Replacements in a minibinder against a SnoaL-like protein

A phenylalanine lies exposed on a β-sheet of the target, a SnoaL-like domain-containing protein from Actinomycetes, with isoleucines and valines beside it and charged residues around the rim. A helical minibinder of 65 residues is modelled against this face.

Target sequence: MASANIEAIRASYAGFRDRDIEGILSGMHPDVEWVHPEGMAQYGLGGTKLGHAGIKDFLAHVPTVLGGMKLAPKEFIEQGDRVVVFGTREVTSRRGTTVTLDFVHSWTMRDGRAARMEDIFDTVAFHELIES

Starting binder sequence: MSKIVKEFAEAAKKAPDAELIKLAKEAVLSVMKEAVEKGDKEPEAKIAALIDIAKEQVKEKLEQQ

This is the structural model for those sequences.
Amino acid sequence: MASANIEAIRASYAGFRDRDIEGILSGMHPDVEWVHPEGMAQYGLGGTKLGHAGIKDFLAHVPTVLGGMKLAPKEFIEQGDRVVVFGTREVTSRRGTTVTLDFVHSWTMRDGRAARMEDIFDTVAFHELIES
Amino acid sequence: MSKIVKEFAEAAKKAPDAELIKLAKEAVLSVMKEAVEKGDKEPEAKIAALIDIAKEQVKEKLEQQ
Repeated sequence: MASANIEAIRASYAGFRDRDIEGILSGMHPDVEWVHPEGMAQYGLGGTKLGHAGIKDFLAHVPTVLGGMKLAPKEFIEQGDRVVVFGTREVTSRRGTTVTLDFVHSWTMRDGRAARMEDIFDTVAFHELIES
Repeated sequence: MSKIVKEFAEAAKKAPDAELIKLAKEAVLSVMKEAVEKGDKEPEAKIAALIDIAKEQVKEKLEQQ
């Protein structure tokens, strides 16, 4: 049986798959922080996004930069209130080029909901995709 | 600093950009294996350290390229 932490995180990923904003946010505290590499700030996708409003702003910005993104979380490693997720995402440029890139999401949980998510990926490869 | 964390830090500085996530995964899995096999009481702290190192390497590699 999956832990409450795993269930919350899986619900958020299911929301992303289904383009369901309420589902994405269902596993997260109102004061959650989404942290992306600062090198993505030039695209409006970097740094720390605060709360549900920050996440909604982030998600609204994605289609101005990309033609699409599909997440495939593959491995969940839980230790206490830390959950590290490894997976791949299919990322499509606005011109239609698609590549598959690895990601890490490090989740910090509090009381069964996420307080922080840190996104780690090869930003050079991502930049190159965006520009192709 | 644990041996796993030290070795990851050194490997991450030398690694091609494309290999960083693979190395981070291997390091996290090694921490978990060690915790099970040796009864390590602080695997979360080691995982947090691995994540922090990976974040810094992503930042440094972008600045170099």

In the starting design, the binder's second helix crosses that phenylalanine, Phe86, while its third runs from the target's Gln79 and Arg82 past Ile120 to Thr123. All structures and outcomes here come from computation, and none from measurement. Each trial makes one replacement in the best design so far and is judged against it.

Trial 1. If we change Ile51 to Arg, we see much looser predicted binding. In the middle of the third helix, the isoleucine rests against the target's Ser106 and Ile120. The variant cannot be placed reliably, probably because a long, charged side chain is hard to bury there.

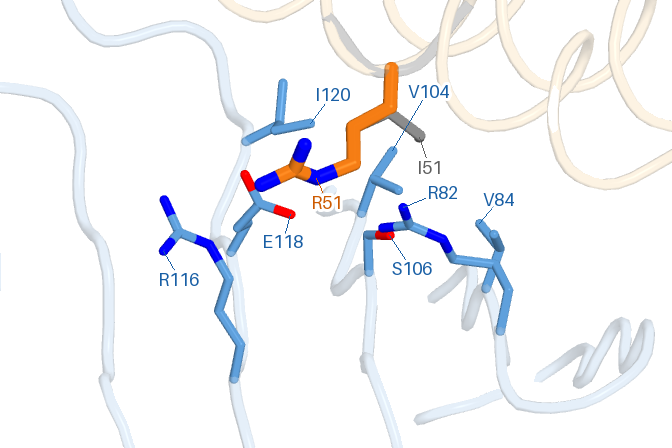
Ile51 to Arg, overlaid on the earlier pose, with the old side chain gray, the new one orange and target residues, including Ser106 and Ile120, blue. Dashes in these pictures mark polar contacts in a single prediction; the text counts only contacts that most of the models share.

Trial 2. In the Lys55 to Glu variant, predicted recognition of the target is far poorer. One turn further along, the lysine lies against the target's Ile120 and forms a salt bridge with Glu118, despite Arg116 nearby. Glutamate presumably turns that attraction into repulsion, and no dependable complex emerges.

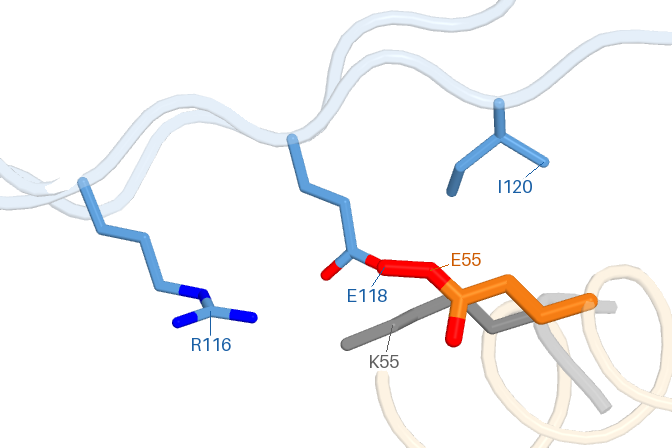
Lys55 to Glu, with the target's Arg116, Glu118 and Ile120.

Trial 3. Switching Glu44 to Tyr is expected to leave a much weaker binder. Near the start of the third helix, the glutamate touches the target's Arg82 and pairs with its charge. The variant's placement is uncertain, so we cannot tell whether the lost charge or the bulky ring matters more.

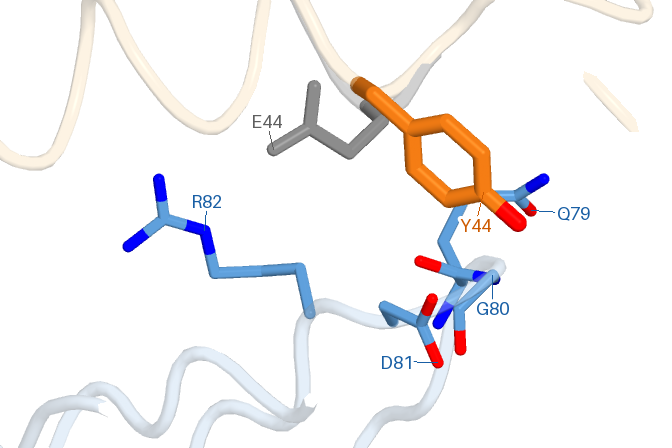
Glu44 to Tyr, overlaid on the earlier pose near the target's Gln79 and Arg82.

Trial 4. Changing Ile21 to Lys gives looser predicted binding. This second-helix isoleucine contacts the target's Asp102, Val104 and Ile120. Lysine could in principle pair with the aspartate, but no convincing arrangement appears, suggesting that the nonpolar contacts count for more.

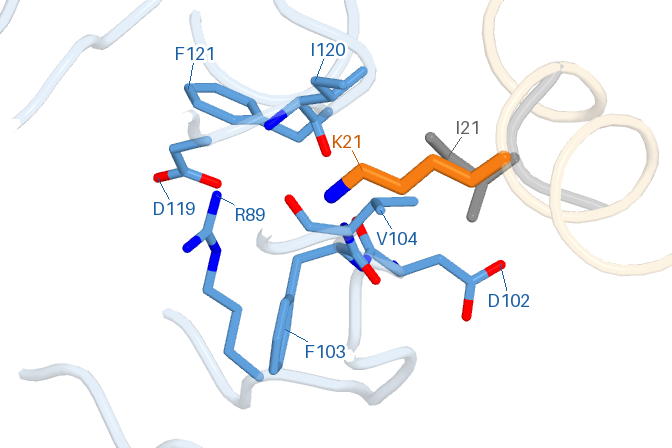
Ile21 to Lys, overlaid on the earlier pose near the target's Asp102, Val104 and Ile120.

Trial 5. In the Ile21 to Thr variant, computed recognition is far poorer. Threonine keeps the branched shape but is shorter and more polar, and the binder again lacks a reliable position. Both replacements here point to a need for hydrophobic cover over the target's Val104 and Ile120.

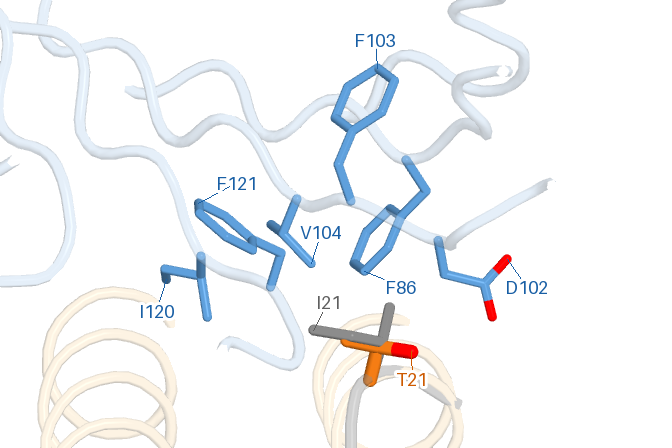
Ile21 to Thr, overlaid on the earlier pose near the target's Val104 and Ile120.

Trial 6. Switching Ala54 to Glu leaves a binder predicted to be about equally good. Either side chain reaches the target's Ile120 from the third helix, but the binder shifts. Its Ile21 trades the target's Asp102 and Val104 for Phe121, its Lys25 picks up those two, and its Asp17 moves away from the target's Asp122. These changes may cancel out, and alanine stays.

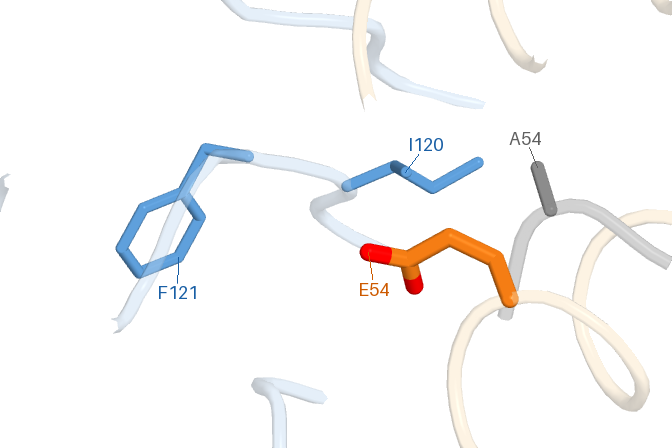
Ala54 to Glu, with the target's Ile120 and Phe121.

Trial 7. If we change Ile47 to Asn, modelled binding becomes much looser. This third-helix isoleucine leans on the target's Arg82, whose side chain offers a hydrocarbon stem as well as a charge. A small polar amide probably fills that space poorly, although the model is too uncertain to show it.

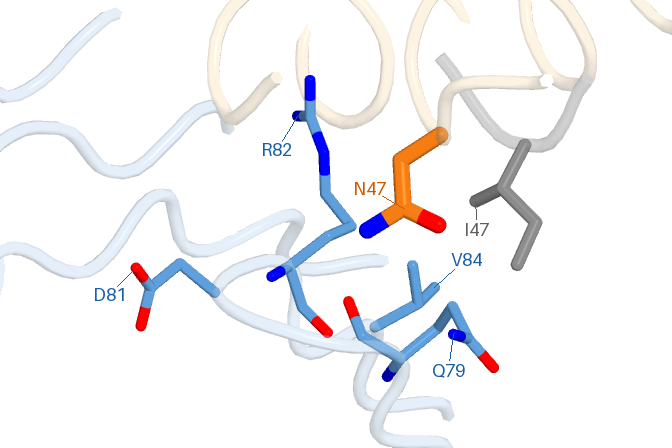
Ile47 to Asn, overlaid on the earlier pose near the target's Gln79, Arg82 and Val84.

Trial 8. In the Lys25 to Thr variant, predicted recognition is far poorer. From the second helix, lysine lies across the target's Phe86 and forms a salt bridge with Glu75. Short, neutral threonine seems unable to do either job, and the complex is left poorly defined.

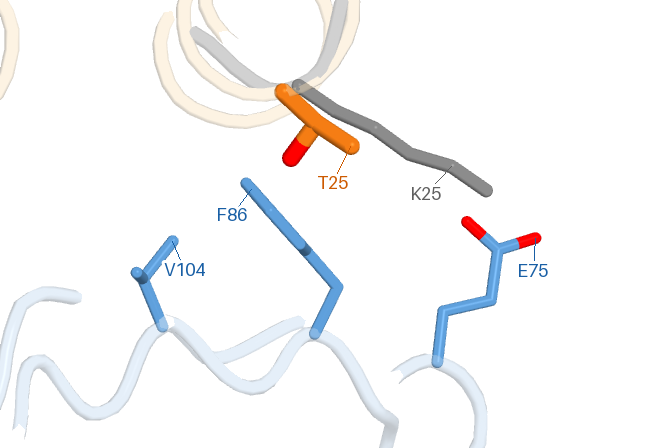
Lys25 to Thr, overlaid on the earlier pose near the target's Glu75 and Phe86.

Trial 9. Switching Ile47 to Arg is predicted to leave a much weaker binder. It would put a positive charge where isoleucine meets the target's Arg82, and no trustworthy placement results. Since asparagine also fares badly, lost hydrophobic packing is the likelier common cause. The starting design remains the best design so far.

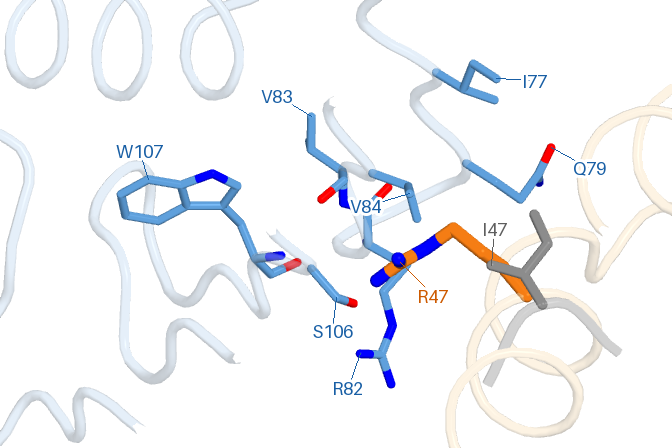
Ile47 to Arg, overlaid on the earlier pose near the target's Gln79, Arg82 and Val84.

Trial 10. If we change Lys25 to Arg, we see much tighter predicted binding. Arginine keeps the contact with the target's Phe86 and the salt bridge to Glu75, and now also presses against that glutamate. Its broad guanidinium group probably fits this pair more fully. The binder's Leu62 also gains the target's Val124, and Arg25 is carried forward.

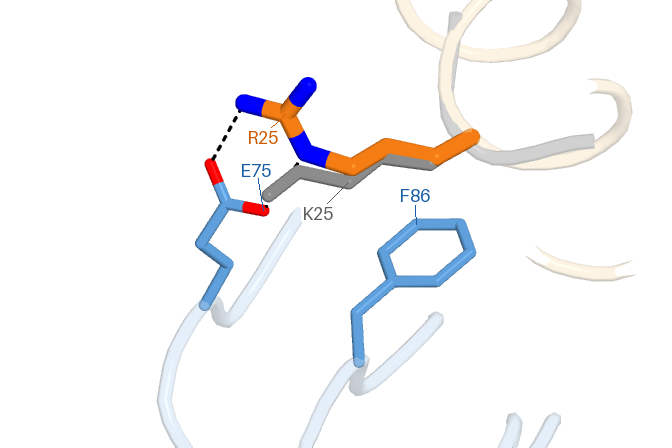
Lys25 to Arg, with the target's Glu75 and Phe86.

Trial 11. In the Met32 to Val variant, computed recognition is better. Late in the second helix, methionine touches the target's Ile77 and Gln79, whereas valine keeps only Gln79. The binder's Glu44 also loses its salt bridge to the target's Arg82, so the contacts do not explain the gain. Val32 is kept.

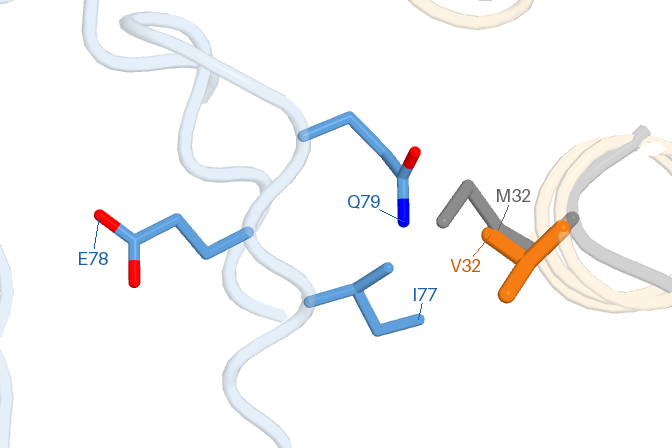
Met32 to Val, with the target's Ile77, Glu78 and Gln79.

Trial 12. Switching Ala18 to Val is expected to leave a weaker binder. Both side chains only graze the target's Asp122 from the start of the second helix, so the contacts offer no reason. Valine's lower preference for helices might contribute. Alanine stays.

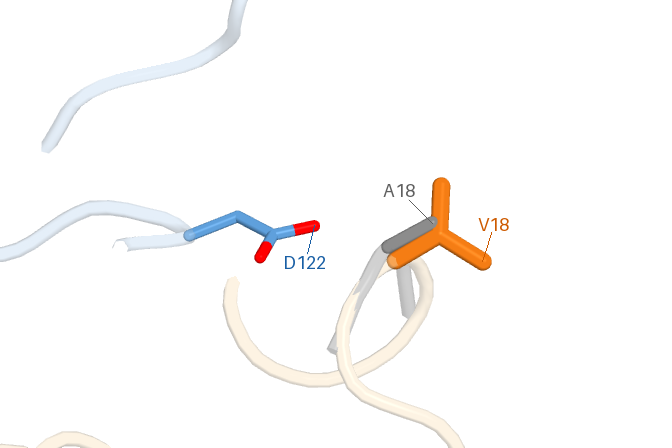
Ala18 to Val, with the target's Asp122.

Trial 13. Changing Val58 to Ile loosens predicted binding. This third-helix valine touches both Pro37 and Thr123 of the target, while isoleucine retains only Thr123. The larger side chain apparently fits less well between them, and valine stays.

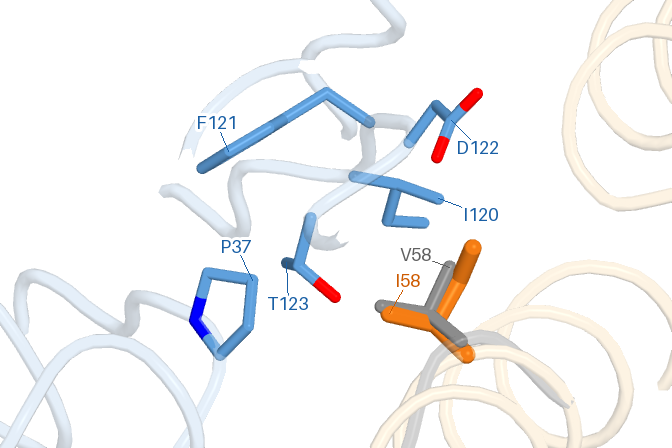
Val58 to Ile, with target residues including Pro37 and Thr123.

Trial 14. In the Ala48 to Glu variant, modelled recognition is far poorer. The third-helix alanine hardly reaches the target's Arg82, while glutamate lies against it and forms a salt bridge. Elsewhere, the binder's Ile21 gains the target's Phe121 and its Val58 loses Thr123. These contacts do not account for so large a drop.

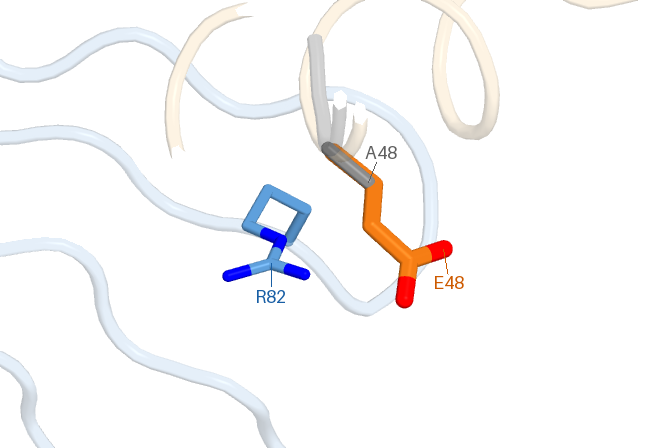
Ala48 to Glu, with the target's Arg82.

Trial 15. Switching Leu29 to Trp leaves a binder predicted to be weaker. On the second helix, tryptophan keeps leucine's contact with the target's Ile77 and adds packing and a hydrogen bond with Glu75. However, the binder's Val58 loses the target's Thr123, and its Lys59 loses a salt bridge to the target's Glu38. The large ring may unsettle the far end of the interface, and leucine stays.

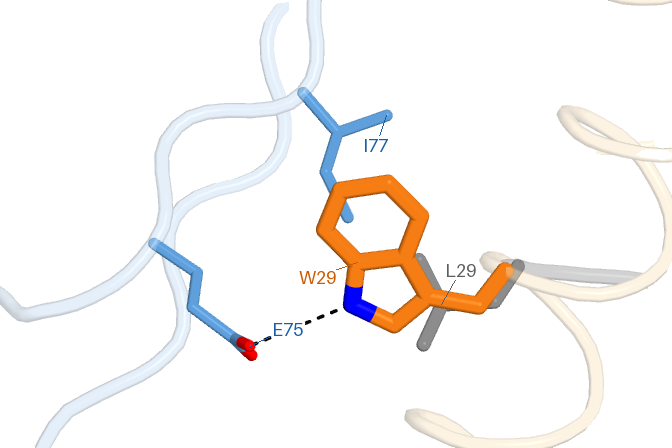
Leu29 to Trp, with the target's Glu75 and Ile77.

Trial 16. If we change Asp17 to Ser, we see tighter predicted binding. At the start of the second helix, aspartate sits close to the target's Asp122, another negative charge. Serine hydrogen-bonds to it instead and keeps a contact with the target's Val124, while the binder's Ile21 gains Phe121. Trading repulsion for a hydrogen bond plausibly explains the gain, and Ser17 joins the best design so far.

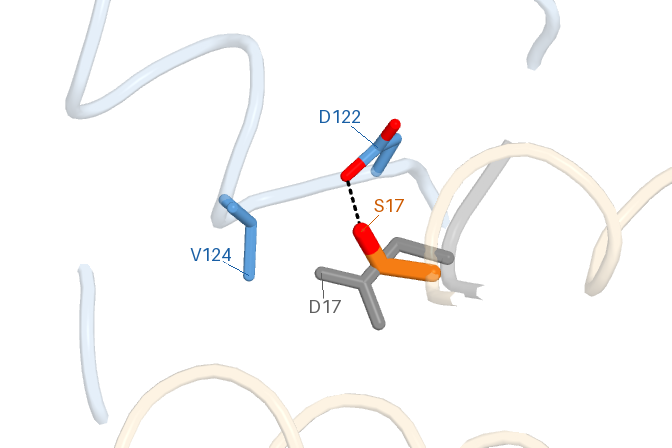
Asp17 to Ser, with the target's Asp122 and Val124.

Trial 17. In the Arg25 to Glu variant, predicted recognition is far poorer. Arginine spans the target's Phe86 and Glu75, whereas glutamate would bring acid up to acid, and the binder finds no reliable seat. As with threonine, the result suggests that this position needs length and positive charge.

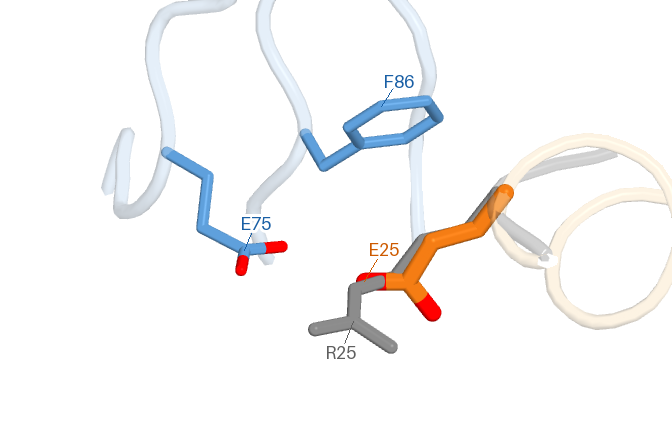
Arg25 to Glu, overlaid on the earlier pose near the target's Glu75 and Phe86.

Trial 18. Switching Ala18 to Ser is expected to leave a roughly equal binder. Where alanine merely brushes the target's Asp122, serine gains a hydrogen bond to it involving the backbone. At the rim, such a bond may be worth little more than one to water. Alanine is retained.

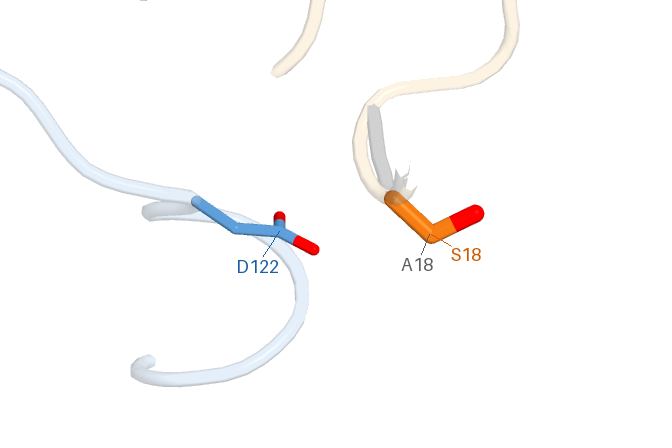
Ala18 to Ser, with the target's Asp122.

Trial 19. Changing Ala24 to Trp gives much looser computed binding. The second-helix alanine scarcely meets the target's Phe86, while tryptophan reaches Val104 and Ile120. Around it, the binder's Arg25 loses packing against the target's Glu75, its Ile51 moves from Val84 to Arg82, and its Glu44 moves from Arg82 to Gln79 and Asp81. The ring seems to act as a wedge, and it is not kept.

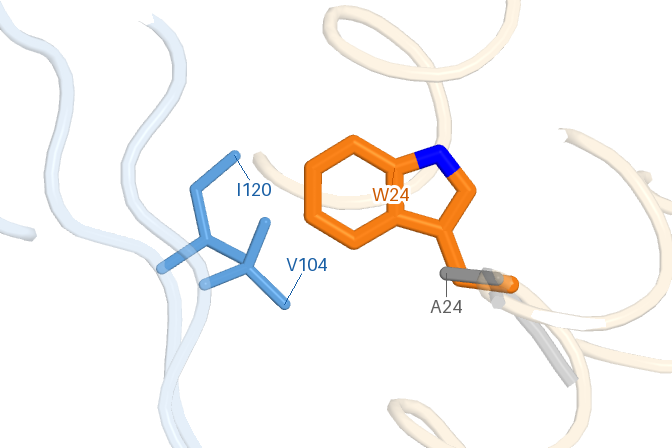
Ala24 to Trp, with the target's Val104 and Ile120.

The best design overall carries Asp17 to Ser, Lys25 to Arg and Met32 to Val. Its interface is confidently modelled, and its predicted binding ranks far above that of the start.

Final binder sequence: MSKIVKEFAEAAKKAPSAELIKLAREAVLSVVKEAVEKGDKEPEAKIAALIDIAKEQVKEKLEQQ

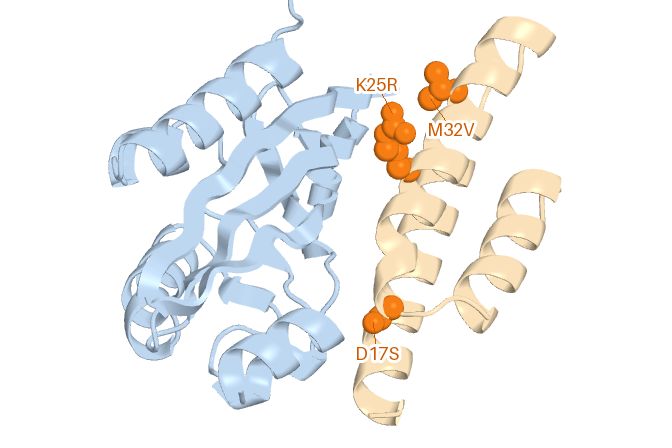
The whole final complex, with the target pale blue, the binder pale orange and the side chains that differ from the start as orange spheres.

Against this target, the predictions favor a hydrophobic center of moderate size. The binder's Ile21 and Ile51 cover the sheet around the target's Val84, Val104 and Ile120, and its Ile47 finishes beside Gln79. None of the three tolerates the polar or charged replacements tried. Nearby, the models prefer leucine to tryptophan at binder position 29, and valine to the larger alternatives at 32 and 58.

Around that center, they favor matched polar partners: the binder's Arg25 across the target's Phe86 and Glu75, its Lys55 at Glu118, its Glu44 beside Arg82, and its small, neutral Ser17 at Asp122. Alanine suffices at binder positions 18 and 54.

The predictions argue against facing the target's acids with acids, and against tryptophan at binder position 24, glutamate at 48 or valine at 18. A new salt bridge or hydrogen bond is no guarantee of better predicted binding, so each is best judged together with what happens across the rest of the interface.